Side-chain swaps in an antibody Fv designed against a DUF4283 protein

The target is a DUF4283 domain-containing protein from Triticeae, and the sequence used here may cover only one domain.

Target sequence: MGAKGVLNIAWVNVSNIPLDKIHDRNIAYVGSLVGVTLDIDKATVNRPESVRIKLGCRDAEDIPIKAEGVLGGHFDNFFYSVDKTIVKNPPKEGITVS

Starting Fv: VH: QVQLQESGPGLVKPSETLSLTCTVSGFSVSGRIWHWVRQAPGKGLEWLGVIDRSGKTTYNTPFTSRLTISVDTSKNQFSLKLSSVTAADTAVYYCARQTNNGLAHWGQGTLVTVSS VL: EIVLTQSPDFQSVTPKEKVTITCRASQSIQIFLHWYQQKPDQSPKLLIKHYTQSISGIPSRFSGSGSGTDFTLTINSLEAEDAATYYCQQLFSSPLTFGQGTKLEIK

Co-folded model of the target and the binder:
């Protein structure tokens, strides 16, 4: 792996965000605990079980299953389940997972 | 492909320290999550502890006073030390890498016998 | 500590039969249950992650189901090579724990 590295992309389901705190800023923060939050799948924000995010990472396999963070003054554990890895070299902007 | 290989003495005397090393090949030990798991002969799997991506360790409750897990990045290894061993510590010891899929990569295991 | 209780402890089975193994958690672990296979004198091998998702390279006859506290590993049309001990494991809460194991033996 070179000095610049290649940013891999993974779609990740994030769970255990309190329902009253599920909005873009908090979702982006929770993703930032384990990678680089690139996008939020808006279709999943209203689902009760998890929110799907597009996460930039060095290696999708190394995304932790669990990370501790703070929302609204409270410590919580957030859980991460990798759905799929698109490519090591991300596609051009605007291309979504097919 | 990631390969893990345990090494260390197969025989340890009671009250002494069991010391094992897991050598990682094909992959850097840095920035990954590493576990030790053991299995007494004829028994099930017992989780010992983990060292996470930041170097923080978490140990199973019975081992908190006796167990040390550490990483040596210069040798691409991580290790286990278990002090004050007894015959109850006789087991096959496995090192394992955690991925988002679970404990996805395992060493072949090494038997350690605690005997006078 | 979260206790995982597997059932049965042992099962003698005929090839081609459907086999089910259960794992019950002492408290909810949501989806964070994983299944491992261990053949004699070998290391454990990850079969199922997150209660239902099979790992690449695992035969399709292996599947998982359940949620919360009650989980099942199913082997459809058992093959002789499936004789092994099967473990469930939770990755939800420290300390990480394994079930006691279920040994499958071929008749």
């Amino acid at each position: 792996m070179g000095a610049k590295g290649v940013l891999n992309i993974a779609w990740v389901n994030v769970s255990n965000i309190p329902l009253d705190k599920i909005h873009d800023r908090n979702i982006a923060y929770v993703g930032s605990l384990v990678g680089v939050t690139l996008d939020i799948d808006k279709a999943t924000v209203n689902r009760p079980e998890s929110v799907r995010i597009k996460l930039g990472c060095r290696d999708a396999e190394d995304i932790p299953i669990k990370a501790e963070g703070v929302l609204g003054g409270h410590f919580d554990n957030f859980f991460y389940s990798v759905d799929k890895t698109i490519v090591k070299n991300p596609p051009k902007e605007g291309i979504t997972v097919s | 492909q990631v390969q893990l290989q345990e090494s260390g003495p197969g025989l340890v005397k009671p009250s002494e320290t069991l010391s094992l090393t897991c050598t990682v090949s094909g992959f850097s030990v840095s920035g990954r999550i590493w576990h030790w798991v053991r299995q007494a002969p004829g028994k099930g799997l017992e989780w010992l502890g983990v060292i996470d991506r930041s170097g923080k360790t978490t140990y199973n409750t019975p081992f908190t006073s006796r167990l040390t897990i550490s990483v040596d990045t210069s040798k691409n290894q991580f290790s286990l030390k278990l002090s004050s061993v007894t015959a109850a510590d006789t087991a096959v010891y496995y090192c394992a890498r955690q991925t988002n899929n679970g404990l996805a990569h395992w060493g072949q295991g090494t038997l350690v016998t605690v005997s006078s | 500590e979260i206790v995982l209780t597997q059932s049965p402890d042992f099962q003698s089975v005929t090839p081609k039969e459907k086999v089910t193994i259960t794992c019950r958690a002492s408290q909810s672990i949501q989806i964070f249950l994983h299944w491992y296979q261990q053949k004699p004198d070998q290391s454990p091998k990850l079969l199922i992650k997150h209660y239902t998702q099979s790992i690449s390279g695992i035969p399709s006859r292996f599947s998982g189901s359940g949620s919360g506290t009650d989980f099942t590993l199913t082997i459809n049309s058992l093959e002789a090579e499936d004789a092994a001990t099967y473990y469930c494991q939770q990755l939800f809460s420290s300390p990480l724990t394994f079930g006691q194991g279920t040994k499958l033996e071929i008749k």

All structures and binding effects here are model predictions, and experiments might show something different. Binder residues carry H: for the heavy chain or L: for the light chain, while target residues have no prefix. Numbering runs sequentially along each chain rather than following an antibody scheme.

The starting design sits over a helical stretch of the target, the loop after it and nearby strands. H:R32 forms a salt bridge with D62, and H:R97 pairs with both E61 and D62. H:I33 and H:R53 rest against P64, while H:N100 hydrogen-bonds to the backbone of E61, I63, P64, Y80 and V82. On the light chain, L:F32, L:L91 and L:F92 cover a hydrophobic patch formed by I65 and F79, and L:H50 hydrogen-bonds to S81. Each variant is compared with the parent sequence, meaning the best design so far.

1. L:S93R replaces a CDR-L3 serine that grazes target K66. Swapping in arginine is predicted to leave the Fv a weaker binder. The variant has no reliable pose, so repulsion between arginine and K66 is only a plausible explanation.

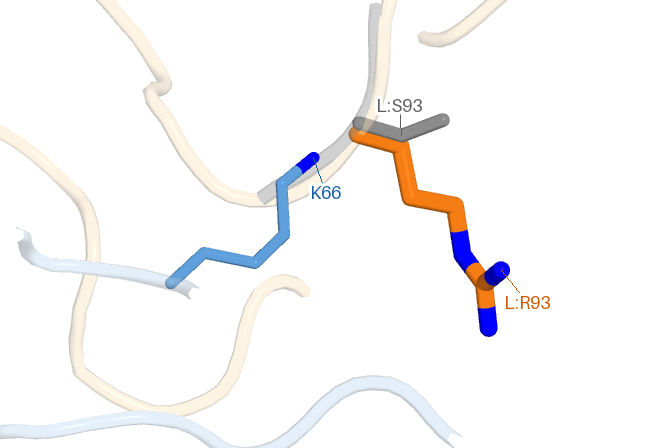
L:S93R beside target K66, with the old side chain in gray, the new one in orange and the target in blue. In every panel, a dashed line is a polar contact in that particular model; only those that persist from model to model count as bonds in the text.

2. H:R53Y changes an arginine that hydrogen-bonds to the D62 backbone and lies against P64. This CDR-H2 swap greatly weakens predicted binding. The complex cannot be placed with confidence, but a rigid ring may fit poorly where a flexible side chain lay.

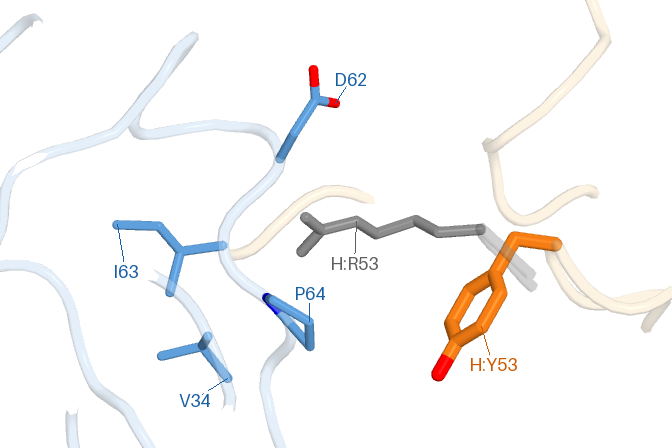
H:R53Y with target V34, D62, I63 and P64.

3. H:R53E reverses the charge of that same arginine beside D62 and P64. The swap leaves modelled binding about unchanged and is not kept. Glutamate finds no steady partner, and H:R32 and H:I33 lose their packing against D62 and P64, respectively. Arginine's contacts thus seem dispensable here, suggesting that tyrosine's problem is its shape.

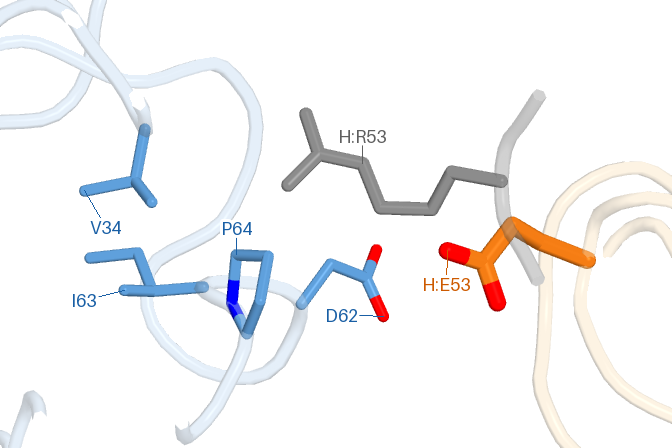
H:R53E with target V34, D62, I63 and P64.

4. H:K56S shortens a CDR-H2 lysine that has no steady target contact. The variant is predicted to engage the target far less strongly than the parent sequence. No dependable pose emerges, and direct contacts do not explain the loss. The lysine might support the loop or favor the acidic site from a distance.

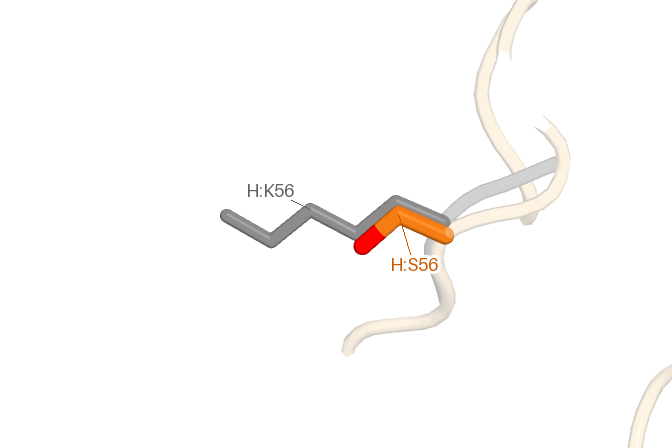
H:K56S laid onto the earlier design's pose, with no target residue close enough to draw.

5. H:R97Y replaces the CDR-H3 arginine that forms salt bridges with E61 and D62. Swapping in tyrosine is expected to make the Fv a weaker binder, so the starting design remains the parent sequence. The new pose is uncertain, but a neutral ring cannot supply those charge pairs, which likely accounts for the drop.

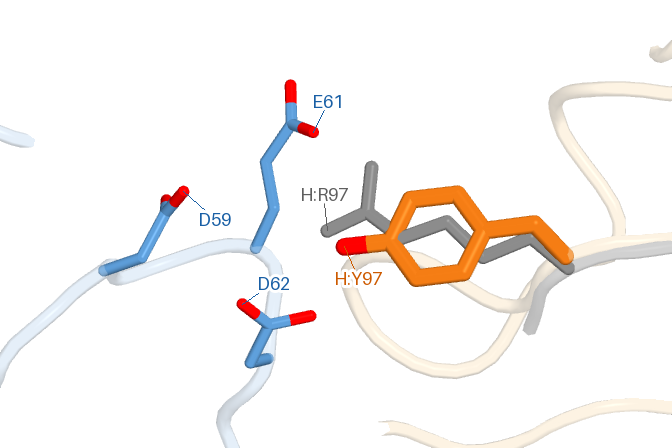
H:R97Y laid onto the earlier design's pose, with target D59, E61 and D62.

6. L:F32V trims a phenylalanine that presses against I65 and F79. This CDR-L1 swap strengthens predicted binding and enters the parent sequence. Valine keeps both partners, while L:Q30 gains packing with F79 and L:Q53 a hydrogen bond to S81. Meanwhile H:R32 loses its packing with D62, as do H:I33 and H:R53 with P64. The gain may come from the light chain settling differently on the target.

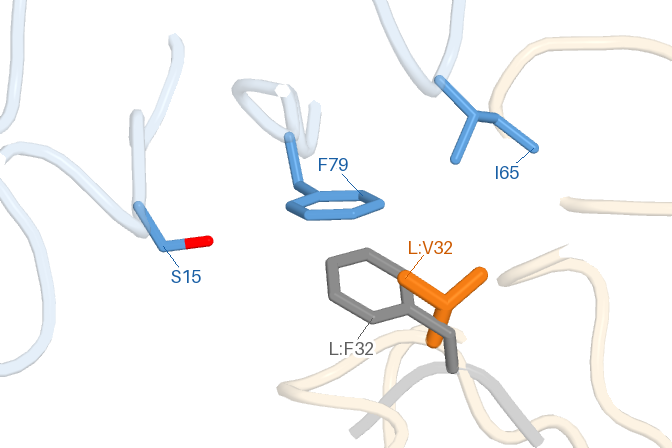
L:F32V with target S15, I65 and F79.

7. L:S94D places an acid at a CDR-L3 position with no steady target contact. The swap greatly strengthens computed binding and is carried forward. Aspartate forms a salt bridge with K66, the likeliest source of the gain. The heavy-chain packing against D62 and P64 also returns, although L:Q30 leaves F79, L:V32 leaves I65, and L:K49 loses a hydrogen bond to the V82 backbone.

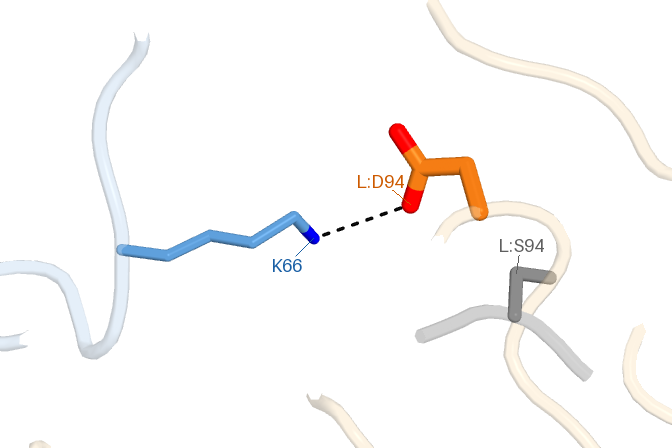
L:S94D with target K66.

8. L:Q53R replaces a CDR-L2 glutamine that now only brushes S81. The variant is predicted to engage the target about as strongly as the parent sequence, and is set aside. Arginine makes no lasting contact, so its added charge probably has nothing to pair with.

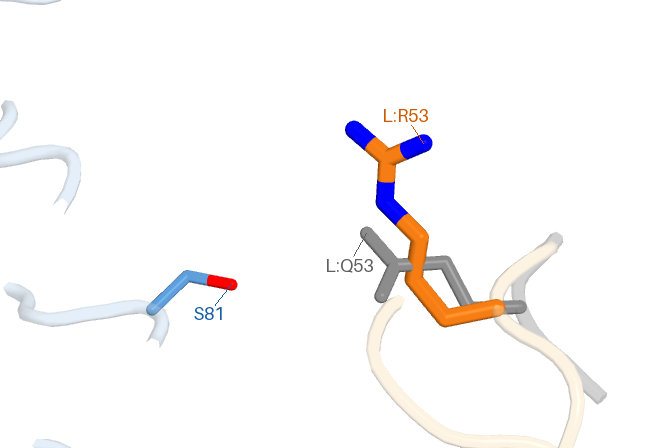
L:Q53R with target S81.

9. H:G55L adds a side chain at a CDR-H2 position with no steady target partner. Swapping in leucine is expected to leave the Fv about as good a binder, and the parent sequence stays. Leucine also makes no steady contact, presumably having no target surface to bury itself against.

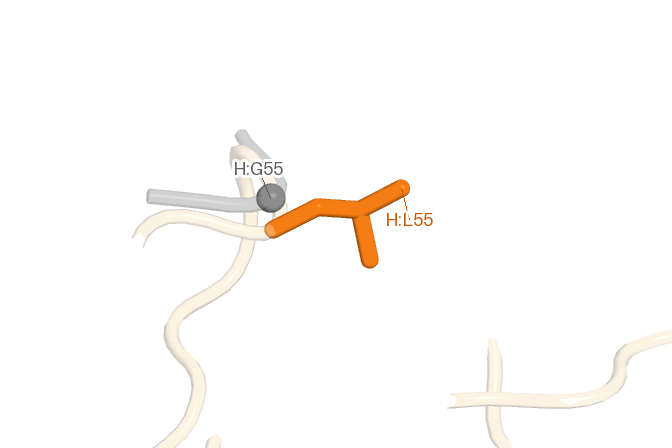
H:G55L, with no target residue close enough to draw.

10. H:I33K/H:G102V/L:F92Y alters an isoleucine resting on P64, a glycine grazing I65 and a phenylalanine lying against F79. Together, these CDR-H1, CDR-H3 and CDR-L3 swaps sharply weaken predicted binding. No trustworthy pose results. The added charge, bulk or hydroxyl could each be responsible, and this variant cannot separate them.

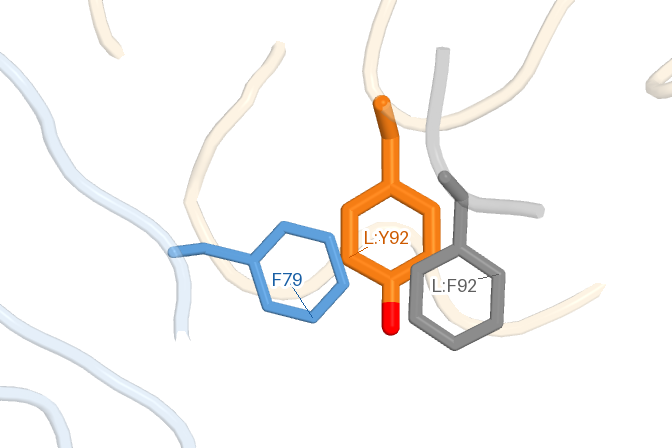
L:F92Y, one of the combined swaps, with target F79.

11. H:I33K alone changes the isoleucine on P64. The swap greatly weakens modelled binding, so it could suffice to explain the previous result, though that does not clear the other swaps. Lysine finds no steady partner and the pose shifts. H:R53 loses its hold on D62 and P64, and H:Q98 leaves I65, while L:Q30 meets N16 and F79 and L:V32 regains I65. A charged side chain seems a poor substitute against proline's nonpolar ring.

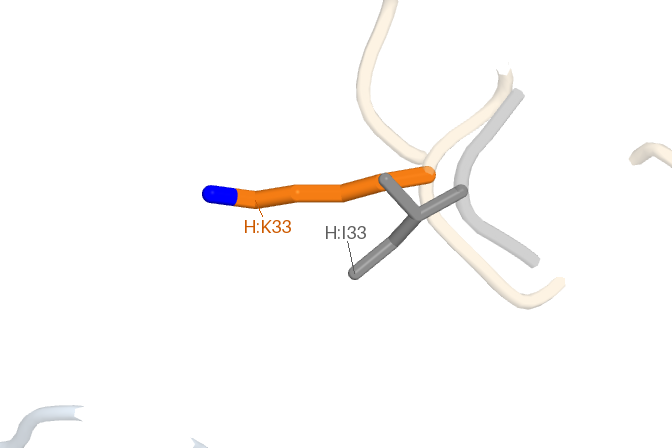
H:I33K, with the old binder laid onto the new pose and no target residue close enough to draw.

12. L:V32W enlarges the valine touching F79. The variant is predicted to engage the target about as strongly as the parent sequence, which keeps valine. Tryptophan reaches both I65 and F79, but H:Q98 loses I65 and L:Q30 loses a hydrogen bond to N16, so the changes may cancel. Since this large ring is tolerated, smaller size alone cannot explain valine's earlier advantage over phenylalanine.

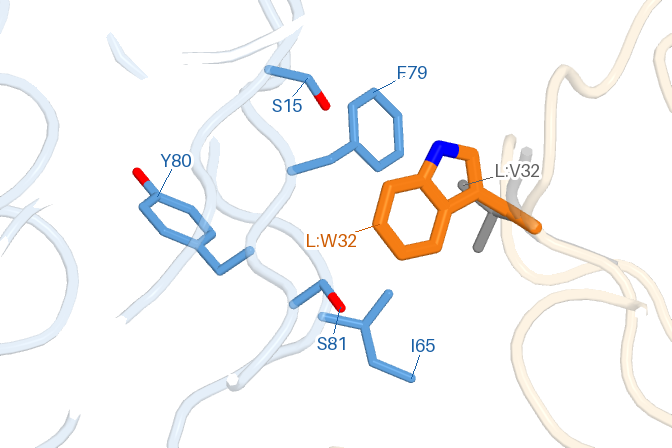
L:V32W with target S15, I65, F79, Y80 and S81.

13. H:R53M/H:Q98H/L:Q30L replaces an arginine that touches P64 and hydrogen-bonds to the V34 and D62 backbones, a glutamine against I65, and a glutamine hydrogen-bonded to N16. Swapping in all three is predicted to leave a much weaker binder. Methionine only skims P64, histidine keeps I65, and leucine lies against N16 and F79. H:R32 also loses a salt bridge with D59. Lost polar contacts may contribute, but H:R53E was tolerated earlier, and no single swap can be blamed.

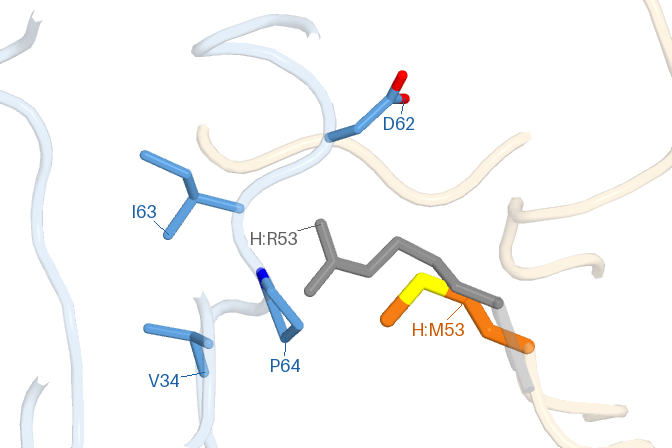
H:R53M, one of the combined swaps, with target V34, D62, I63 and P64.

14. L:Q30L/L:I31K/L:L96S changes the glutamine bonded to N16, an isoleucine without steady target contact and a leucine grazing K66. These CDR-L1 and CDR-L3 swaps strengthen predicted binding, and all join the parent sequence. L:L30 nestles against N16 and F79, L:K31 just reaches E49, and L:S96 has no steady partner. Extra hydrophobic cover and a loose charge attraction may help, but no swap is isolated, and L:Q30L also appears in the previous variant.

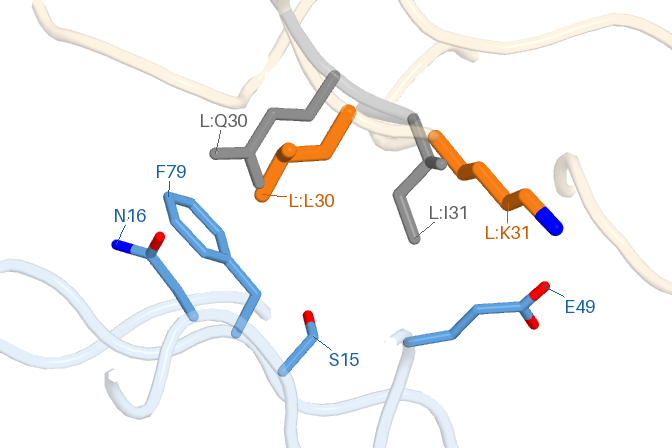
L:Q30L and L:I31K with target S15, N16, E49 and F79.

15. L:F92V shrinks the CDR-L3 phenylalanine lying against F79. The swap weakens computed binding and is dropped. Valine still touches F79 and its backbone hydrogen-bonds to K66, but L:V32 loses contact with F79. The aromatic ring probably fills this hydrophobic cluster more completely.

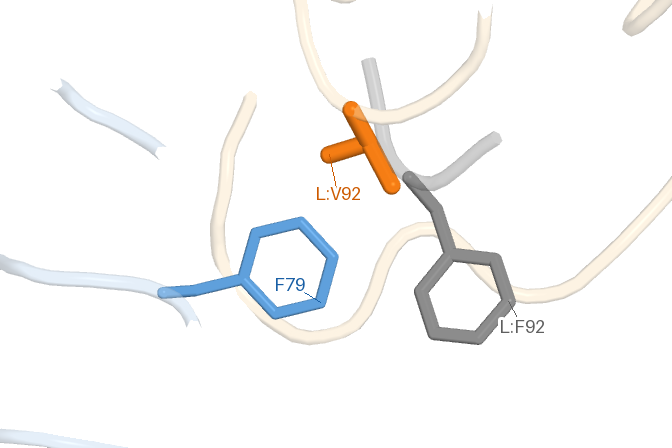
L:F92V with target F79.

The best design overall is variant 14, which carries L:Q30L/L:I31K/L:F32V/L:S94D/L:L96S and an unchanged heavy chain. It is predicted to bind far better than the start, with a confidently modelled interface.

Final Fv: VH: QVQLQESGPGLVKPSETLSLTCTVSGFSVSGRIWHWVRQAPGKGLEWLGVIDRSGKTTYNTPFTSRLTISVDTSKNQFSLKLSSVTAADTAVYYCARQTNNGLAHWGQGTLVTVSS VL: EIVLTQSPDFQSVTPKEKVTITCRASQSILKVLHWYQQKPDQSPKLLIKHYTQSISGIPSRFSGSGSGTDFTLTINSLEAEDAATYYCQQLFSDPSTFGQGTKLEIK

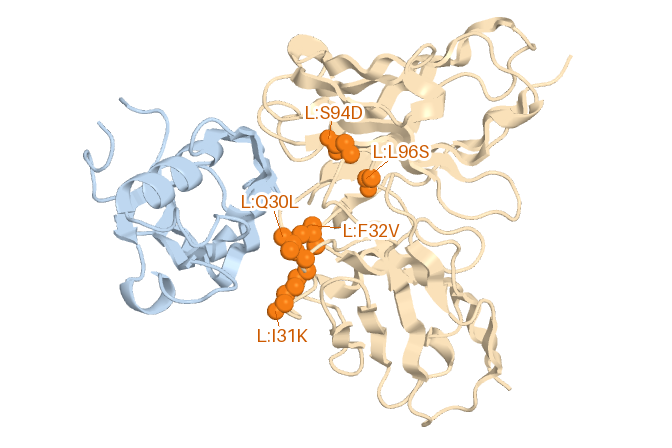
The whole final complex, with the target in pale blue, the binder in pale orange and side chains that differ from the start as orange spheres.

The predictions favor a binder that matches this target's charges and covers the nonpolar surface beside them. That means arginines at H:32 and H:97 facing the acidic stretch of D59, E61 and D62, and aspartate at L:94 opposite K66. It also means a hydrophobic H:I33 on P64, L:L91 on I65, and a cluster of L:L30, L:V32 and aromatic L:F92 around F79, with tryptophan tolerated at L:32. H:N100 supplies hydrogen bonds to the target backbone, though no variant tests it.

The predictions argue against lysine at H:33, arginine at L:93, tyrosine at H:53 or H:97, and valine at L:92. They also favor keeping H:K56 over serine despite its lack of steady contact, while the larger side chains tried at H:55 and L:53 find no partner and bring no clear gain.